# Nanobody replacements against a Polarella glacialis PDZ protein

The target is a PDZ domain-containing protein from Polarella glacialis, possibly one domain of it: MGQKCCSQQRSCELEEPAVVVQLESVGTVLLHETIKEDIFTVILDKGVVKKLGVNVDDAPDPRGLTVVEITGGLAEKWNSENPEQKIKVGDIICEVNGESQRAAMLDRCKEDDKLVVRVLRIG

The starting binder is a 114-residue nanobody: QVQLVESGGGLVQAGGSLRLSCAASGSGFRIQFMGWYRQAPGKQRELVAAINENGQWIYADSVKGRFTLSRDNAKNTVYLQMNSLKPEDTAVYYCNVATRDMYWGQGTQVTVSS

Here is the predicted structure of the unmutated complex.
């Protein structure tokens, strides 16, 4: 009889409404879309100018290849022709010709003459 | 969120033609890029043709003069007209659309028999 007498463990836990996070294999893709705010697409064609003109950081970064220097070449040509979407130091190249893994992106930059490059601006 | 509907693949004899279509639908998005990539067995995926939001086009050298990319902006649809098909064009063709995020179609098989 006495033991159930309202020891006070209540749920004064206030209840925040329990936030049910349903993750895992099903909903992950939807959460992903709220993060990428400043991404743009650069098209580079190695016709007359063959040098890309971009040096990237050697350190692994799961987001992609961080631009550490613009040295001329196609990047400088793009920037002069596209002043509202320039490639800048600190930008992250996150995809080249459909590839998003670092080694594959570097291979596309070396081997392909036509490059569709996705650039993430962290602002 | 964007959904892509691809159509137009199939089996065709060399010298024949196919037209691929990719329609992007959804709400609240700005398309930065639409295009086509392809991947043959044992090979890496390669760019075929694409257009960005500024109207700049690019084609792989192997398809210039044979393939024509066109776009209907009112329908957010890109088309790839493939003429003079060769066995080397056999691949799975993927629509690729970029907004703030990147979306891939499910792939459509194109098989060119000799």
């Amino acid at each position: 009889m006495g033991q159930k007498c309202c020891s006070q463990q209540r749920s004064c836990e206030l209840e925040e409404p329990a936030v049910v996070v349903q993750l895992e294999s099903v909903g992950t893709v939807l959460l992903h879309e709220t993060i990428k705010e400043d991404i743009f697409t650069v098209i580079l064609d190695k016709g007359v100018v063959k040098k890309l003109g971009v040096n990237v950081d050697d350190a692994p970064d799961p987001r992609g290849l961080t631009v550490v220097e613009i040295t001329g070449g196609l990047a400088e040509k793009w920037n002069s022709e596209n002043p509202e979407q320039k490639i800048k130091v600190g930008d992250i190249i996150c995809e080249v010709n459909g590839e998003s893994q670092r080694a594959a992106m570097l291979d596309r930059c070396k081997e392909d003459d036509k490059l569709v490059v996705r650039v993430l601006r962290i602002g | 969120q964007v959904q892509l509907v691809e159509s137009g693949g199939g089996l065709v004899q060399a010298g024949g033609s196919l037209r691929l279509s990719c329609a992007a639908s959804g709400s609240g998005f700005r398309i930065q890029f639409m295009g086509w990539y392809r991947q043959a067995p044992g090979k890496q995926r390669e760019l075929v043709a694409a257009i960005n939001e500024n109207g700049q086009w690019i084609y792989a050298d192997s398809v210039k003069g044979r393939f024509t990319l066109s776009r209907d902006n009112a329908k957010n649809t890109v088309y790839l007209q493939m003429n003079s098909l060769k066995p080397e064009d056999t691949a799975v063709y993927y629509c690729n659309v970029a907004t703030r995020d990147m979306y891939w179609g499910q792939g459509t098989q194109v098989t060119v028999s000799s």

The target site includes strand residues E37 to T41, I43 to D45, E95, K114 to V116 and R118, bordered by helices and loops. Numbering is sequential along each chain, not by an antibody scheme. Every structure and binding outcome here is computed, not measured.

Each variant changes one binder residue in the best design so far. Initially that is the starting nanobody, which has no reliably modelled position on the target.

## E53D

What happens when CDR2's E53, with no dependable target contact, is shortened to aspartate?

The variant ranks lower. Its placement stays uncertain, so contacts cannot say why.

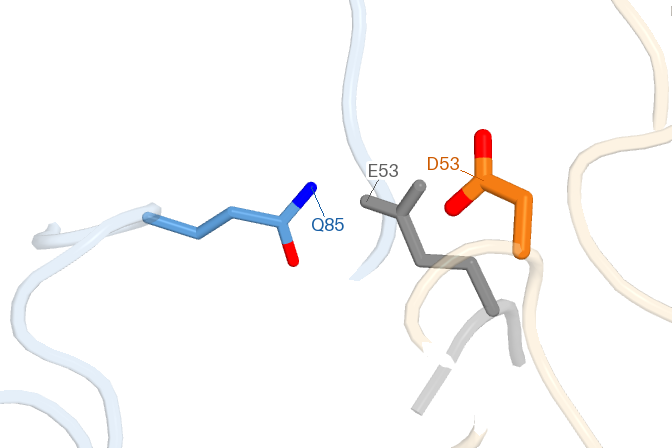
E53D near target Q85, with the old side chain gray, the new one orange and target residues blue. Dashes in these pictures mark polar contacts in a single prediction; a bond that most other predictions lack is treated as absent in the text.

## M102Q

How does polar glutamine fare in place of M102, a CDR3 residue with no established partner?

The calculation disfavors it, and no trustworthy interface emerges to explain this.

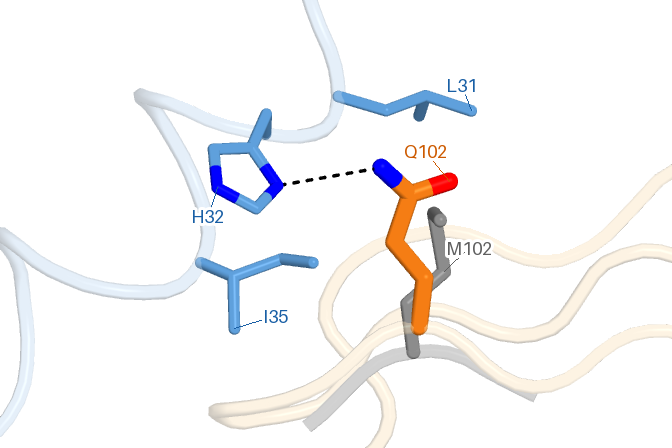
M102Q in superimposed designs, with target L31, H32 and I35.

## T99I

T99 in CDR3 also lacks known contacts. What comes of trading its hydroxyl for isoleucine's extra hydrocarbon?

This replacement ranks lower, again without a settled binding position.

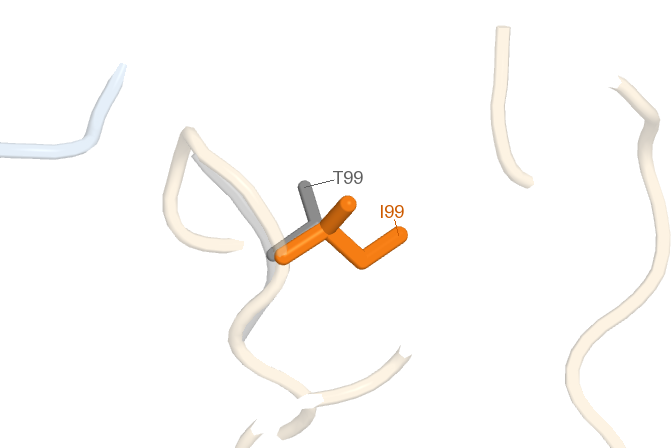
T99I in superimposed designs, with no target residue near enough to draw.

## I58F

What does an aromatic ring do at CDR2's I58, whose partners are undefined?

Phenylalanine is disfavored. The docking is too uncertain to reveal a cause.

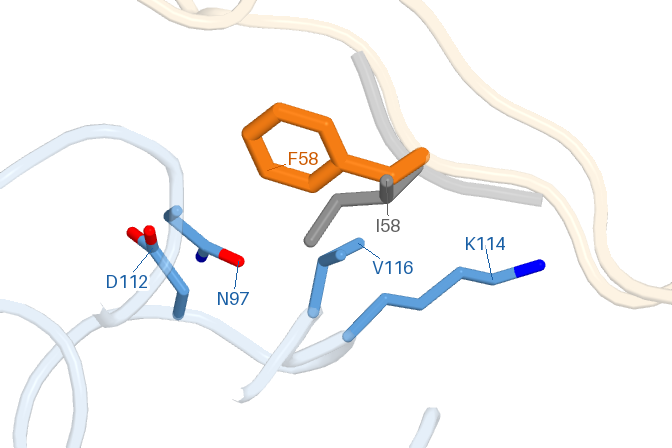
I58F in superimposed designs, with target N97, D112, K114 and V116.

## Q32F

What if CDR1's Q32, which has no reliable contacts, becomes phenylalanine?

The result ranks below the start, and the nanobody still finds no definite site.

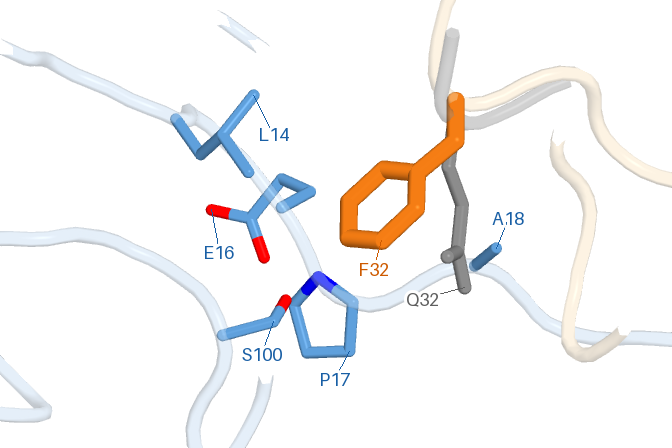
Q32F in superimposed designs, with target L14, E16, P17, A18 and S100.

## I58Y

How does tyrosine, a ring with a hydroxyl, compare with the still unplaced I58?

It is disfavored by the calculation. As with phenylalanine, there are no credible contacts to interpret.

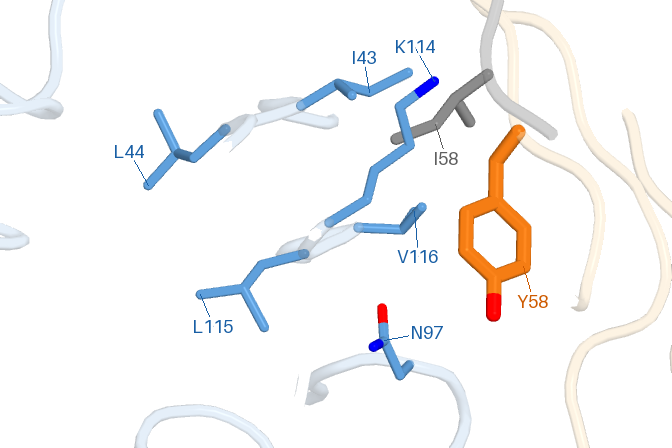
I58Y with target I43, L44, N97 and K114 to V116.

## Q32N

What follows from keeping the amide of the unplaced Q32 but shortening it by one carbon?

Asparagine ranks higher and is carried forward. The nanobody now docks convincingly, with N32 grazing target I39, T41 and R118. A compact polar side chain may fit against this strand more easily than glutamine or phenylalanine.

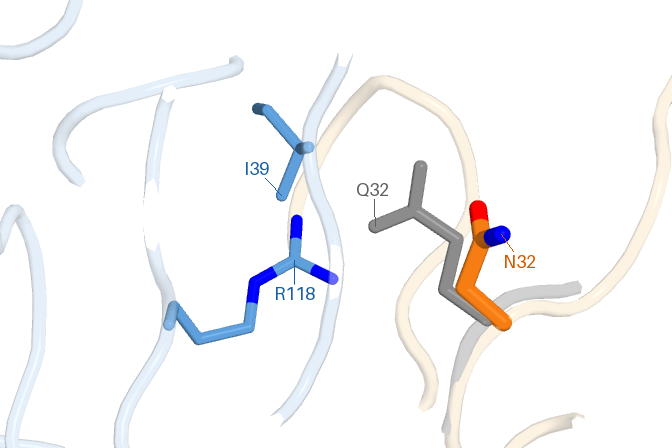
Q32N in superimposed designs, with target I39 and R118.

## E53N

Binder E53 now hydrogen-bonds to target Q85. What does shorter, neutral asparagine do there?

The variant ranks far lower, and the docking becomes unreliable. Since aspartate was also disfavored, glutamate's reach may matter and charge alone seems insufficient.

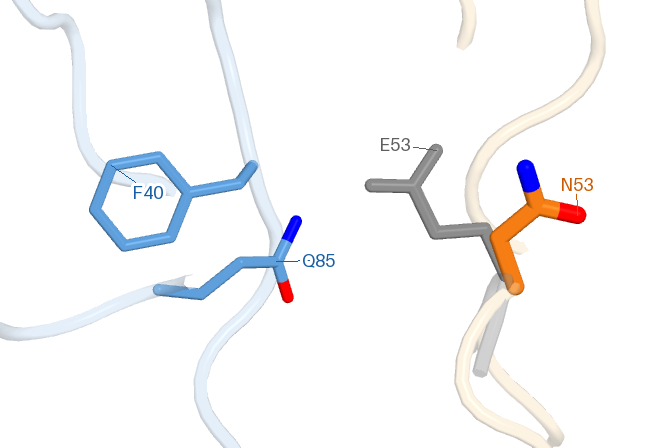
E53N in superimposed designs, with target F40 and Q85.

## N96D

N96 in CDR3 makes no persistent target contact. What is the effect of giving it a negative charge?

The calculation disfavors the replacement. D96 forms a salt bridge with target R118 but sits near the acidic E95. The nanobody shifts: its Y37 meets target G98 and its E53 hydrogen-bonds to T41, while its A98 leaves R118. Repulsion and lost packing may outweigh these gains.

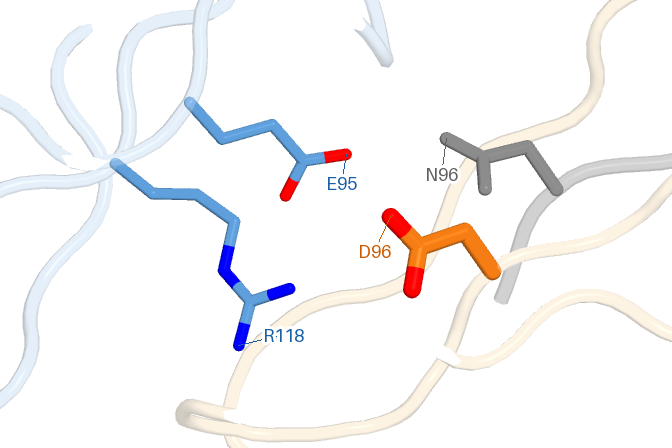
N96D with target E95 and R118.

## N52V

CDR2's N52 hydrogen-bonds to the backbone of target T41 and rests against T41 and I43. How does similarly sized valine compare?

It is strongly disfavored, leaving no dependable placement. Valine's side chain cannot hydrogen-bond, which suggests that the link to the target backbone is an anchor.

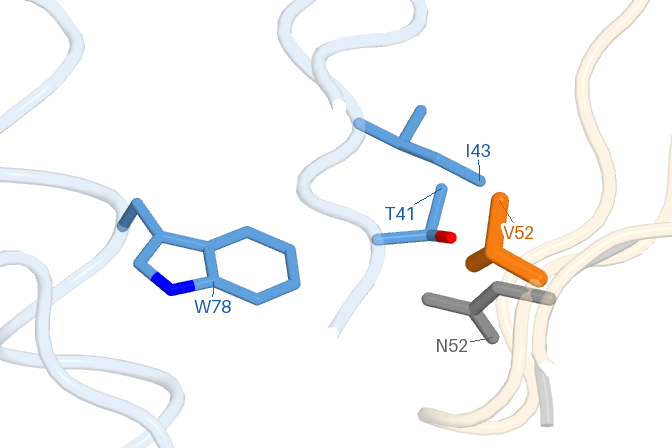
N52V in superimposed designs, with target T41, I43 and W78.

## N54L

N54 in CDR2 hydrogen-bonds to target Q85. What happens with nonpolar leucine?

The ranking is essentially unchanged, and N54 stays. Leucine leans against Q85, so packing apparently can substitute for this hydrogen bond.

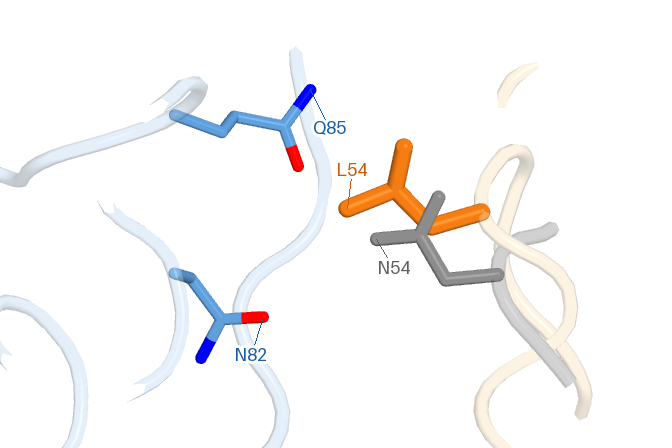
N54L with target N82 and Q85.

## I58W

Binder I58 now lies against target I43 and K114. What does the much larger tryptophan do?

This variant ranks far lower and loses its defined position. All three aromatic replacements are disfavored, which suggests that the space suits a smaller aliphatic side chain, although the earlier two were tried without reliable docking.

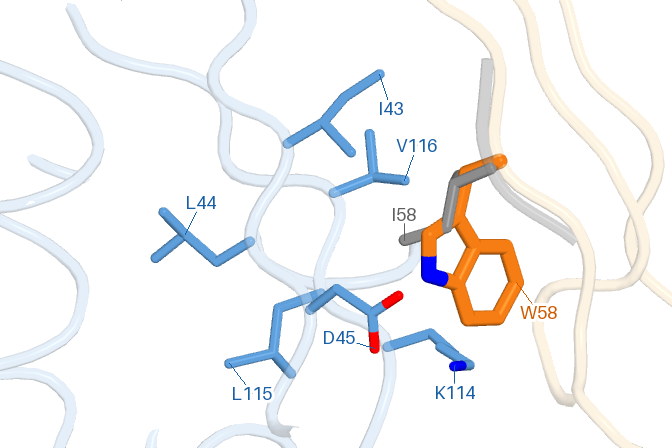
I58W in superimposed designs, with target I43 to D45 and K114 to V116.

## N32L

N32 only brushes target I39, T41 and R118. How does leucine, similar in shape but nonpolar, fare?

The calculation disfavors it heavily, and the interface is no longer credible. Light as its contacts are, this position seems to need polarity as well as compactness.

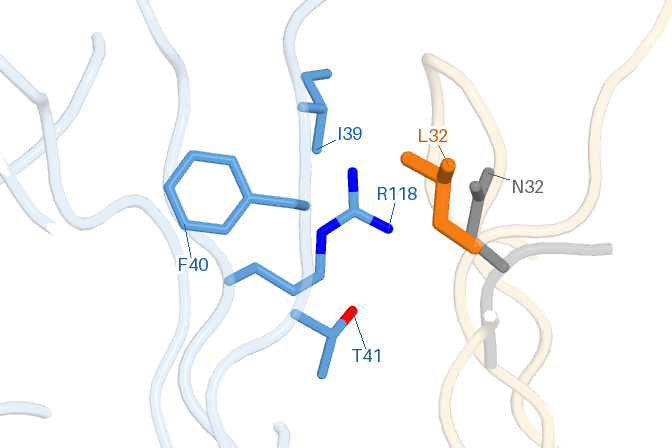
N32L with target I39 to T41 and R118.

## M102S

Binder M102 now rests against target E95. What comes of replacing it with serine?

The variant ranks far higher and becomes the best design so far. S102 hydrogen-bonds to E95. Elsewhere, binder R30 gains a hydrogen bond to the target's I39 backbone, and binder Q44 meets R108. A small hydroxyl plausibly suits the carboxylate better than methionine does. Longer glutamine was disfavored, though before any stable docking, so size may matter too.

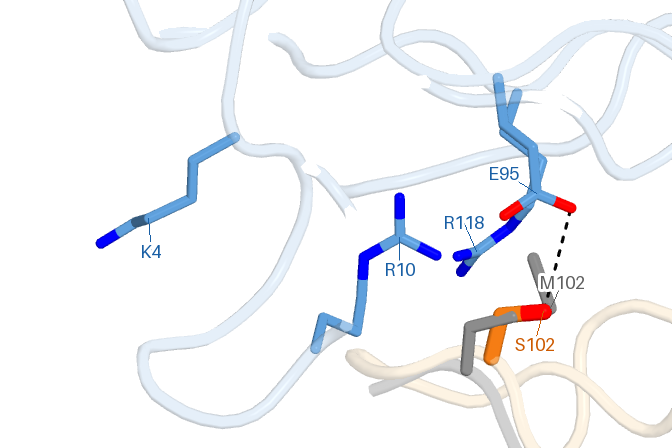
M102S with target K4, R10, E95 and R118.

## W57I

CDR2's W57 makes only glancing contact with target I43. What changes with isoleucine?

The calculation favors this replacement, and it is kept. I57 is just as marginal against I43, and binder Q44 loses its packing on R108, so the contacts do not explain the gain.

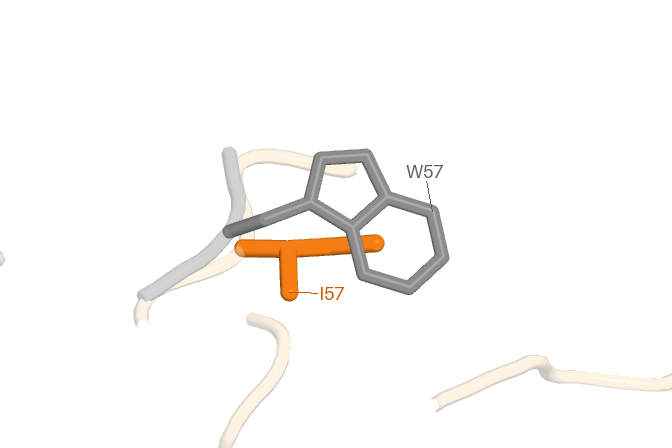
W57I, with no target residue near enough to draw.

## N32H

By now N32 hydrogen-bonds to target R118 and the backbone of I39, and through its own backbone to T41. How does histidine compare?

It ranks lower. H32 keeps the I39 and T41 bonds and adds packing against I39, but the R118 bond disappears. Asparagine's small amide probably fits among these partners better than a polar ring.

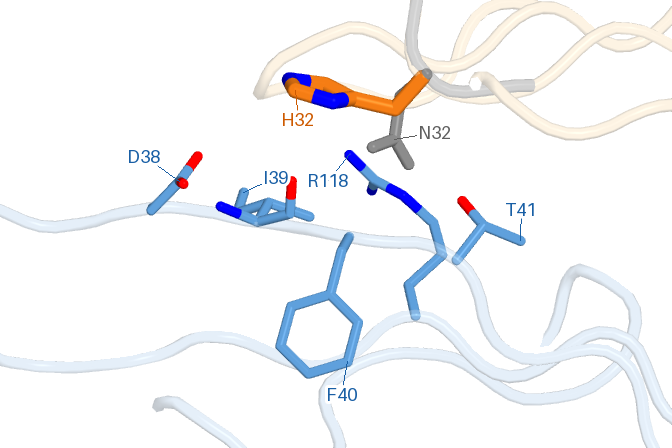
N32H with target D38 to T41 and R118.

## F33A

F33 in CDR1 presses against target T41 and V116. What results from trimming it to alanine?

Alanine is favored and joins the best design so far. It touches T41 but not V116, while framework R45 gains a hydrogen bond to the backbone of target G98. Removing the ring may let the nanobody settle more snugly.

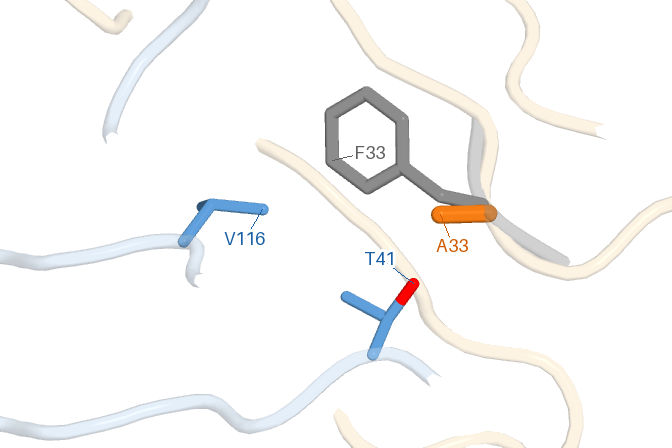
F33A with target T41 and V116.

## R100D

CDR3's R100 forms a salt bridge with target E37 and hydrogen-bonds through its backbone to R118. What does reversing its charge do?

The two designs rank about level, so R100 is retained. D100 only skims target C5, I39 and R118. However, binder N32 gains a hydrogen bond to T41, Y37 meets G98 and D101 meets K4, which may offset the losses.

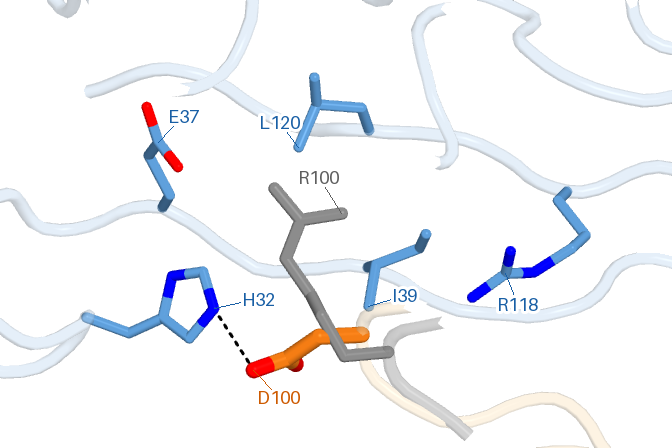
R100D with target H32, E37, I39, R118 and L120.

## Q32N, F33A, W57I and M102S together

The overall best design carries these four replacements, ranks far above the start and has a confidently predicted interface: QVQLVESGGGLVQAGGSLRLSCAASGSGFRINAMGWYRQAPGKQRELVAAINENGQIIYADSVKGRFTLSRDNAKNTVYLQMNSLKPEDTAVYYCNVATRDSYWGQGTQVTVSS

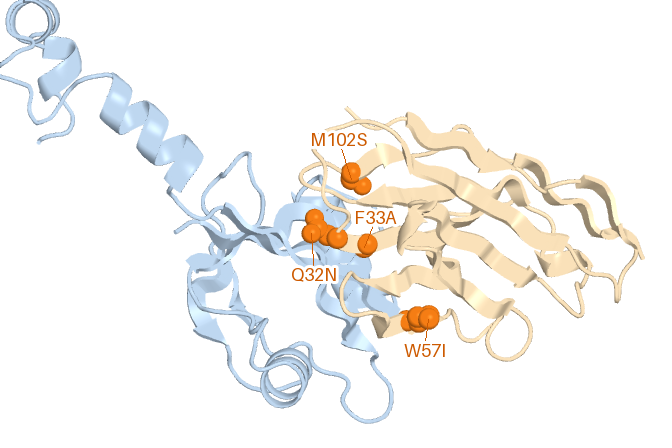
The final complex, with the target pale blue, the binder pale orange and the changed side chains as orange spheres.

## What does this target want from a binder?

The predictions favor compact polar side chains along the target's I39 to I43 strand, with binder N32 and N52 hydrogen-bonding to its backbone. They also favor small alanine at 33 against T41, isoleucine at 58 against I43 and K114, full-length glutamate at 53 reaching Q85, and serine at 102 beside E95. Isoleucine is preferred to tryptophan at 57, for unclear reasons.

Other modelled contacts are untested by replacement. Binder L47 and A50 cover target V116, and A98 and T99 engage R118. Binder R30, R45 and D61 form salt bridges with target D38, E99 and K114, respectively.

The calculation argues against aromatic rings at 32, 33 and 58, nonpolar replacements at 32 and 52, shorter side chains at 53, and an acid at 96 near target E95. Positions 54 and 100 appear more forgiving, each tolerating the one replacement tried.